Q: What are the two sequences?

A: The target is a putative nucleic acid-binding protein from Nitrososphaera, containing a PIN domain: MQQPDRFVLDASVAAKWFNNESLTDKAIEVRDAFVQGKIRLLAPAQMVYEVGNSIWKNKAWIAEAENAMNAISNLIDMEIESMQLNQEMAMDAMKIARDHSITFYDAAYIALADHFDATLISADDEILAKTKNKSRKENKEKPLMSIMHLKDFQI

The starting design is a 67-residue minibinder: SKKEELIEIEEEIIEKFEEAIEELKERLEENKDNIQKALLIEMKIANYKRKKRKFKKQFERILKKME

Modelled complex:
């Protein structure tokens, strides 16, 4: 099987494409790798809503509403594989949310990554902190959740 | 030949993608001082590059079926 590595894209990473933030340069490396076909990107359907809301809340966009509309249109145009949770993934996400004390929204990204044997790329330090300790301590019953901080992305 | 005609059509479509990308690169240079607009234009360039790449792959698949 000669397929590029598969990653699940967290909204915290995609938002950096539109909001000039710390690690925007690394987020652009992810985007460019995707554009060049070097990696595959997946996301739960909610990702677009989360990025759209981050663009809406960014005051740099509010004064130029047409630019904000163009920004969300450009995200859609990327045609990142958008996944709805099925029943199994939703149940897994609920368990993950409870086990790690994170939101169901955040757990959905992890459940999607687990289902497709992919790595979640995230810039959310809280998610990374809340998920790493359990994976390290309890290897026997579950595979390690594959979550990477954006700062560690290398092609 | 029909294969040669298809190749000429593919080249014309590729040229249109390249023209759009070059126009966007000119707009990017004009807007370098506005980081939000520059990021937006760069994303648009990335999308056109991806679409061009997908088109070339699809066209290559079509030509192979004509062999």
């Amino acid at each position: 099987m000669q397929q590029p590595d598969r990653f699940v894209l967290d909204a915290s990473v995609a938002a950096k494409w539109f909001n000039n933030e710390s690690l925007t340069d690394k987020a652009i490396e992810v985007r460019d790798a995707f554009v060049q076909g070097k990696i595959r990107l997946l996301a739960p359907a909610q990702m677009v809503y989360e990025v759209g809301n981050s663009i809406w809340k960014n005051k740099a966009w509010i004064a130029e509403a047409e630019n904000a509309m163009n920004a969300i249109s450009n995200l859609i145009d990327m045609e990142i594989e958008s996944m709805q949770l099925n029943q199994e993934m939703a149940m897994d996400a609920m368990k993950i949310a409870r086990d790690h004390s994170i939101t169901f929204y955040d757990a959905a990204y992890i459940a999607l990554a687990d289902h497709f044997d992919a790595t979640l790329i995230s810039a959310d330090d809280e998610i990374l902190a809340k998920t790493k300790n359990k994976s390290r301590k309890e290897n026997k019953e579950k595979p390690l959740m594959s979550i990477m901080h954006l700062k560690d992305f290398q092609i | 030949s029909k294969k040669e005609e298809l190749i000429e059509i593919e080249e014309e479509i590729i040229e249109k993608f390249e023209e759009a990308i070059e126009e966007l690169k000119e707009r990017l240079e004009e807007n370098k001082d506005n980081i939000q607009k520059a990021l937006l234009i760069e994303m648009k360039i990335a999308n056109y590059k991806r679409k061009k790449r997908k088109f070339k792959k699809q066209f290559e698949r079509i030509l192979k079926k004509m062999e």

Q: Where do they meet?

A: The site is mostly helical, with the target's W17, F18, W61 and M78 offering nonpolar surface amid polar residues such as R31, N74, D77 and E79. The binder lays its second helix across it. All structures and binding outcomes here come from a prediction model and are not measurements.

Q: Does the binder's L39A/M43Y variant weaken or strengthen its association with the target?

A: It is predicted to weaken it greatly. In the starting design, L39 touches the target's N20, and M43 lies against the target's W17, F18, R31, N74 and M78. The variant cannot be placed reliably, so its contacts are unknown. Alanine removes bulk and tyrosine brings a hydroxyl to a largely nonpolar spot; either could be responsible. The starting design remains the running best.

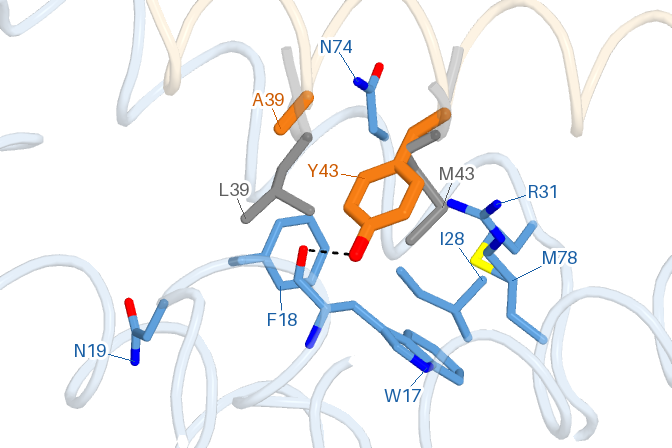
L39A/M43Y near the target's W17, F18, R31 and M78, with old side chains gray, new ones orange and target residues blue. Throughout, dashed lines are the polar contacts of just the one model drawn; the discussion ignores those that don't recur across predictions.

Q: Does L40V strengthen or weaken the complex?

A: It strengthens it in the prediction, and becomes the running best. Leucine touches the target's N67, N70 and A71. Valine keeps the last two, adds W61, and hydrogen-bonds to N74 through its own backbone. The binder's L39 also reaches W61, while contacts with the target's N20 and the backbone of F18 loosen. The shorter side chain may let the helix settle differently.

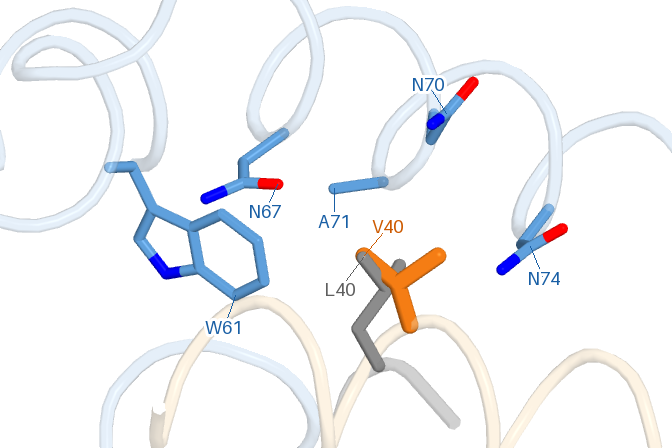
L40V beside the target's W61, N67, N70, A71 and N74.

Q: What does K44R/N47V do to binding?

A: Nothing notable; predicted binding holds steady. R44 hydrogen-bonds to the target's N74, which lysine only grazes. V47 gives up asparagine's hydrogen bond to the N74 backbone but rests against the target's N74, D77 and M78. Gains and losses may cancel, and neither edit is kept from this design.

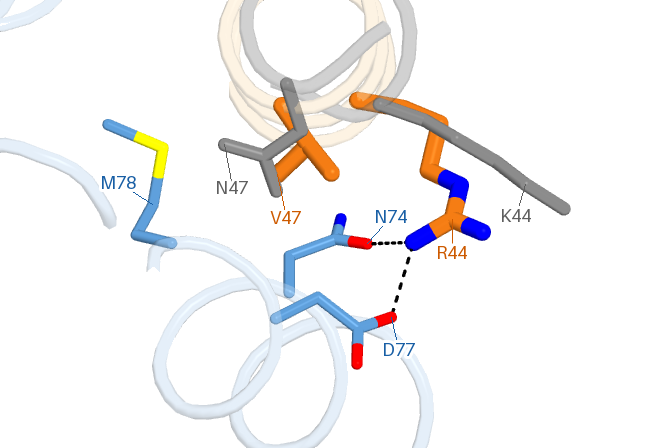
K44R/N47V beside the target's N74, D77 and M78.

Q: Should I expect M43F/K44R to leave binding intact, or change it?

A: Expect a change for the better, and both edits join the running best. F43 keeps methionine's contacts with the target's W17, F18, N74 and M78, and adds R31, which methionine no longer reaches after L40V. R44 only brushes N74 here. A rigid aromatic ring plausibly suits this patch, though the pair does not isolate its contribution.

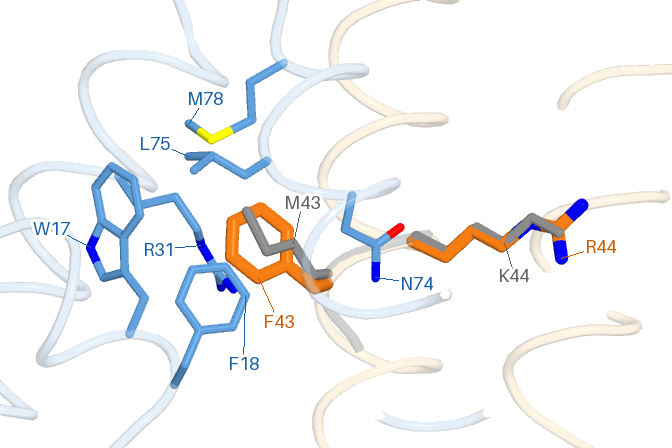
M43F/K44R among the target's W17, F18, R31, N74 and M78.

Q: Does K37H/V40N weaken or strengthen the association?

A: It is predicted to weaken it, so the running best stands. H37 makes fuller contact with the target's N67, and N40 hydrogen-bonds to that residue's backbone. However, position 40 loses the target's W61 and N70, and the binder's L39 loses W61 too. The new hydrogen bond may not repay the lost nonpolar contact.

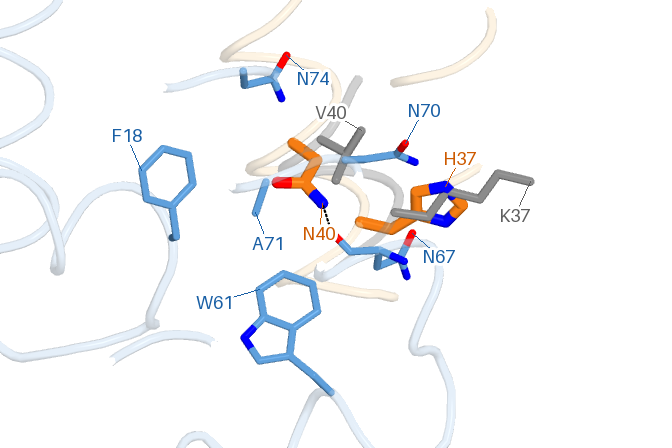
K37H/V40N near the target's W61, N67, N70 and A71.

Q: Does N47V/R53F strengthen or weaken the complex?

A: The model has it strengthening the complex, and both edits are carried forward. V47 again trades a hydrogen bond for contact along the target's N74, D77 and M78. F53 gives up arginine's hydrogen bond to the backbone of the target's V35 and lies over the target's Q36 and G37. The binder's R50 switches its backbone partner from the target's M78 to F34. Glycine leaves room for a flat ring, which may help, but the credit belongs to the pair.

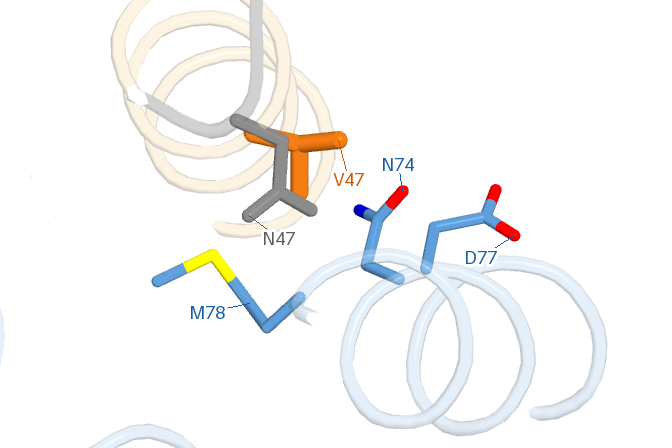
N47V beside the target's N74, D77 and M78.

Q: What does V40I/A46D do to binding?

A: Little, by prediction, and the running best stays. I40 retains most of valine's contacts, losing the target's A71. Where alanine simply touches the target's R31, D46 forms a salt bridge with it, but also approaches the like-charged target residue D32. The binder's E42 loses its own bridge to R31, so one ion pair seems merely to replace another.

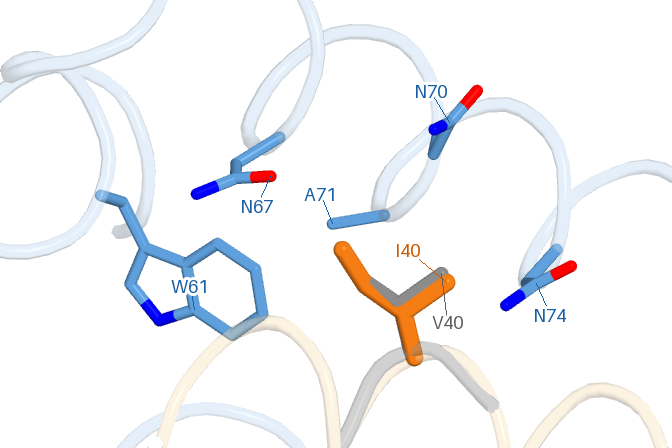
V40I beside the target's W61, N67, N70, A71 and N74.

Q: Should I expect E42V to leave binding intact, or change it?

A: Expect it to stay intact. Valine cannot form glutamate's salt bridge with the target's R31 and hardly reaches it, so that bridge appears dispensable on its own. The running best keeps E42.

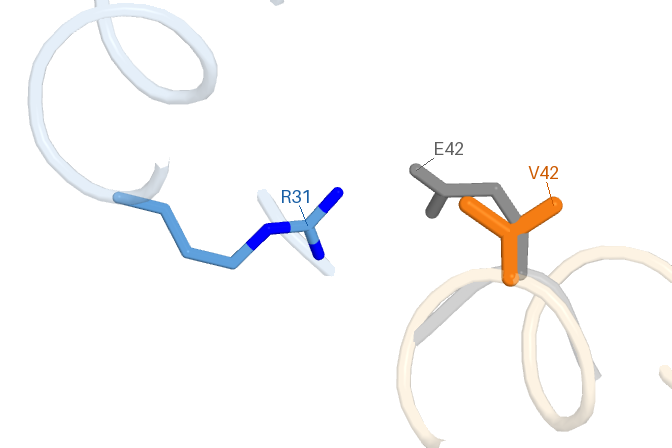
E42V beside the target's R31.

Q: Does E8K/K37Q weaken or strengthen the association?

A: Neither, in the prediction, and it is not adopted. Position 8, on the binder's first helix, has no lasting target contact with either charge. Lysine and glutamine at 37 both just skim the target's N67, so little is at stake.

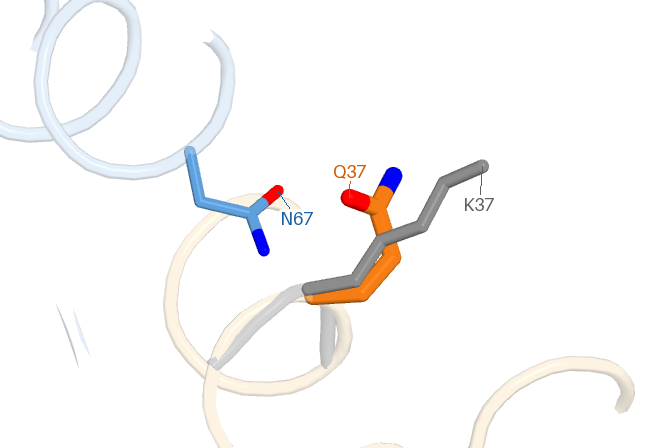
K37Q near the target's N67.

Q: Does I14V strengthen or weaken the complex?

A: It is computed to do neither, and I14 stays. Both side chains sit on the first helix without steady contact with the target, and the binder seems to tolerate losing a methyl group there.

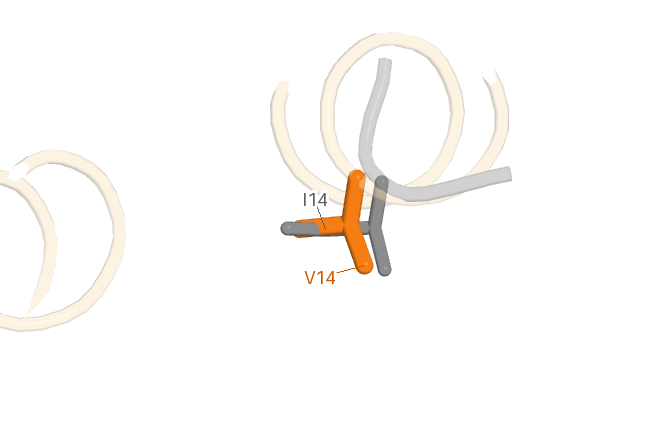
I14V, with no target residue close enough to be drawn.

Q: What does E42R/F53A do to binding?

A: It weakens predicted binding and is set aside. R42 loses the salt bridge to the target's R31, whose charge it now shares. A53 loses the ring's contact with the target's Q36 and G37, only grazing V35. Since E42V drops the same bridge harmlessly, the missing ring or the added positive charge is the likelier cause.

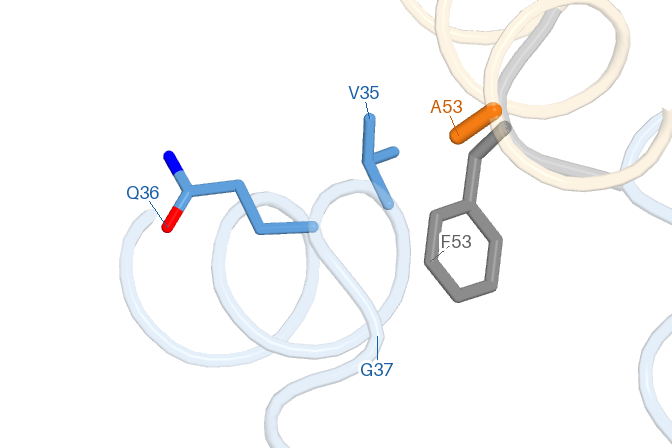
F53A near the target's V35, Q36 and G37.

Q: Should I expect I9L/L39M to leave binding intact, or change it?

A: It should leave binding intact, according to the model. Position 9 stays clear of the target either way. L39 touches the target's F18 and W61, while M39 holds only F18 here, apparently at little cost. The running best is unchanged.

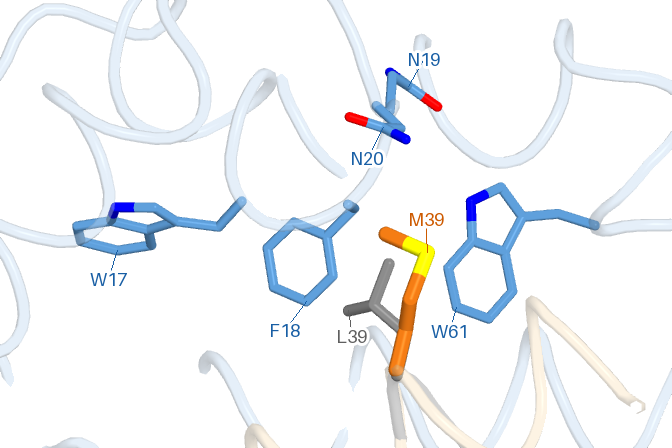
L39M near the target's F18, N20 and W61.

Q: Does N34R/V40S weaken or strengthen the association?

A: It is predicted to weaken it sharply, and neither edit is kept. R34, in a binder loop, turns a glancing contact into a salt bridge with the target's E64. S40 keeps its backbone hydrogen bond to the target's N74 but loses all of valine's contact with W61, N67, N70 and A71. Together with the V40N design, this suggests that position 40 needs a nonpolar side chain.

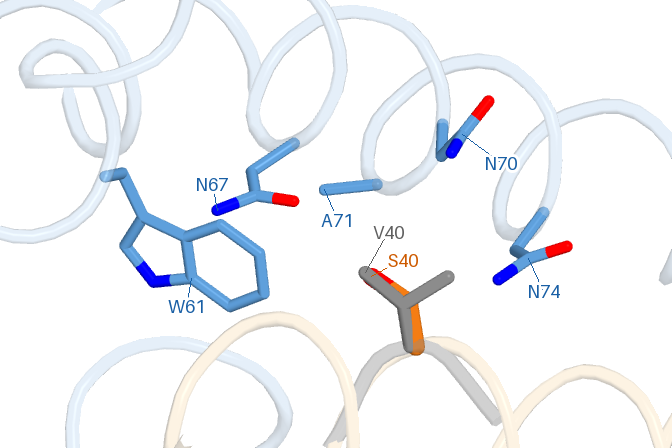
V40S beside the target's W61, N67, N70, A71 and N74.

Q: Does F43L/A46I strengthen or weaken the complex?

A: The modelled complex is much weaker, so the running best stands. L43 retains the target's F18 and N74 but loses W17, R31 and M78. I46 touches the target's R31, just as alanine does. Leucine probably fills the patch less well than the ring, though extra bulk at 46 may contribute.

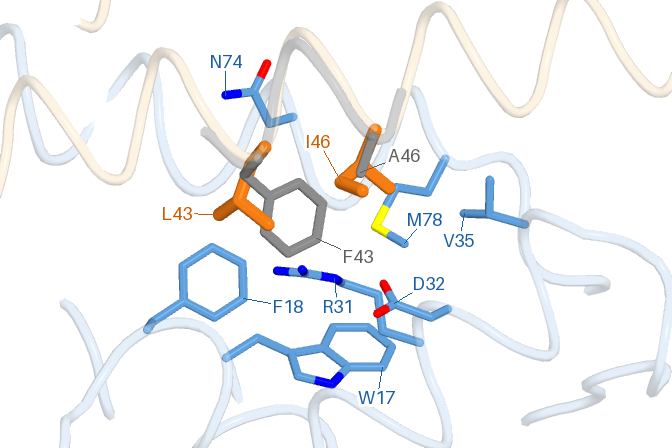
F43L/A46I among the target's W17, F18, R31, N74 and M78.

Q: What does Q36R/V47M do to binding?

A: It weakens binding in the prediction and is dropped. The binder's R36 touches the same target residues as glutamine: A60, W61 and N67. M47 keeps the target's D77 and M78 but loses N74. These small differences do not clearly explain the decline.

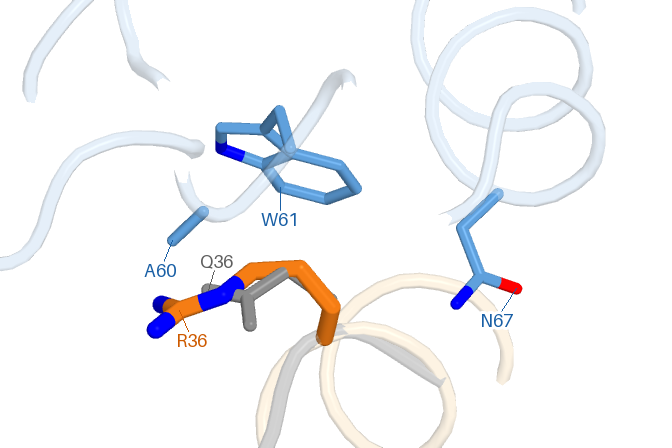
Q36R beside the target's A60, W61 and N67.

Q: Should I expect F43T/R44K to leave binding intact, or change it?

A: Expect a change for the worse, leaving the running best in place. Like leucine, T43 loses the target's W17, R31 and M78. In the current running best, R44 hydrogen-bonds to the target's N74 and forms a salt bridge with D77; K44 only rests against N74. Either loss could matter.

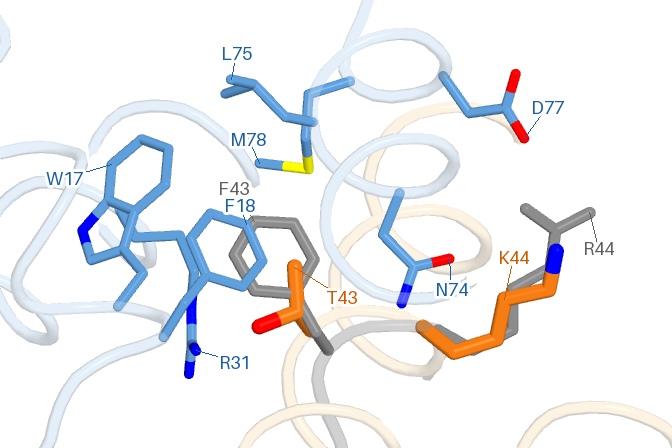
F43T/R44K among the target's W17, F18, R31, N74, D77 and M78.

Q: Does L39M alone weaken or strengthen the association?

A: It is predicted to do neither, and L39 stays. This time methionine touches both the target's F18 and W61, as leucine does. A nonpolar side chain of similar size seems to serve equally well.

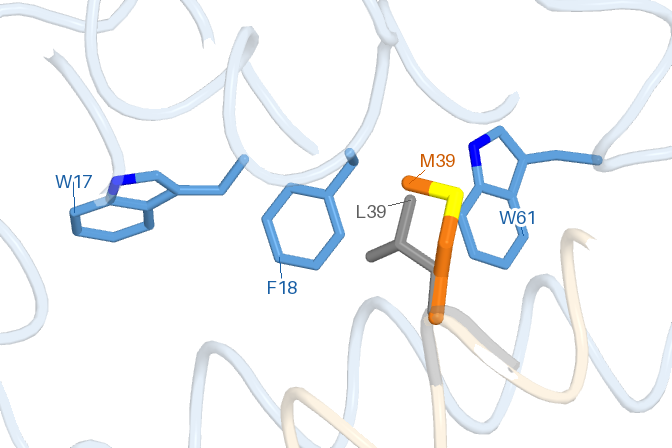
L39M beside the target's W17, F18 and W61.

Q: Does R44N/R50L strengthen or weaken the complex?

A: It weakens the computed complex greatly and is not kept. N44 still touches the target's N74 but loses the hydrogen bond and the bridge to D77. L50 preserves contact with the target's F34, V35 and M78, yet cannot make arginine's hydrogen bond to the F34 backbone. Both edits also remove positive charge near the target's acidic D77 and E79, which may add to the cost.

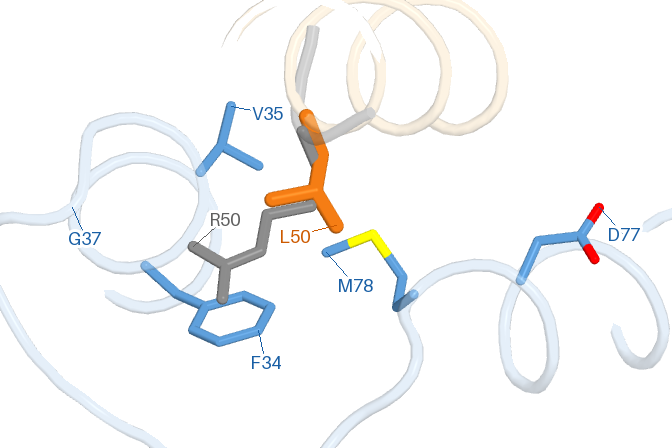
R50L near the target's F34, V35, D77 and M78.

Q: What does E15S/R44K do to binding?

A: Nothing notable; predicted binding holds, and the running best stays. Position 15 has no stable target contact before or after. K44 loses arginine's bonds to the target's N74 and D77, scarcely reaching N74. Those bonds therefore look optional, which points toward F43T as the problem in F43T/R44K.

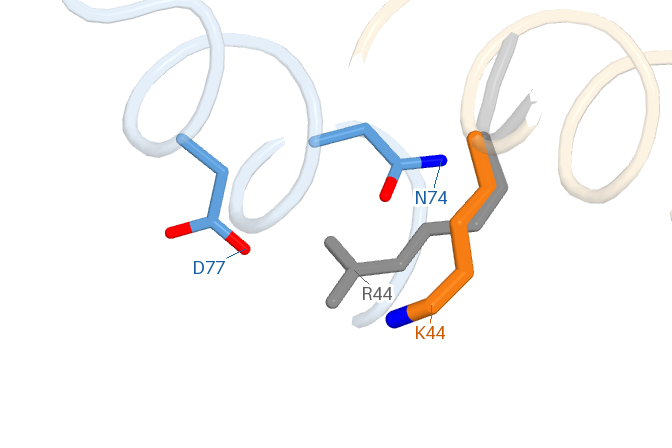
R44K near the target's N74 and D77.

Q: Which design is best overall?

A: The one carrying L40V/M43F/K44R/N47V/R53F, with a confidently modelled interface and far better predicted binding than the start: SKKEELIEIEEEIIEKFEEAIEELKERLEENKDNIQKALVIEFRIAVYKRKKFKFKKQFERILKKME

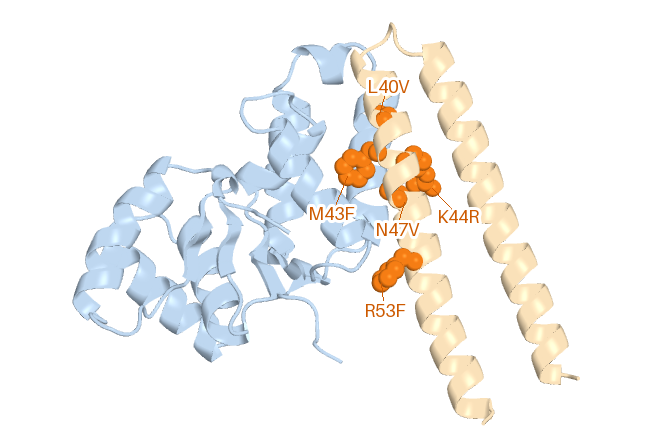
The final complex, with the target pale blue, the binder pale orange and side chains that differ from the start as orange spheres.

Q: What does this target want from a binder?

A: The predictions favor a helix with a nonpolar contact face. At its center, the binder's F43 spans the target's W17, F18, R31, N74 and M78. Position 40 favors a compact, branched side chain by the target's W61, with valine ahead of leucine and isoleucine apparently tolerated. Position 39 accepts leucine or methionine.

Further along, the predictions favor V47 against the target's N74, D77 and M78, together with F53 over the target's Q36 and G37. The binder's R50, which bonds to the target's F34 backbone, looks worth keeping, as does arginine or lysine at 44. The salt bridges from 42 and 44 each seem dispensable, and the edits tried on the first helix show little effect.

Designs with polar residues at 40, with leucine, threonine or tyrosine at 43, or without both arginines at 44 and 50 fare worse in the predictions, as do E42R/F53A and Q36R/V47M. All involve paired edits, so individual blame is uncertain. The pattern favors preserving close nonpolar contact over trading it for another hydrogen bond or salt bridge.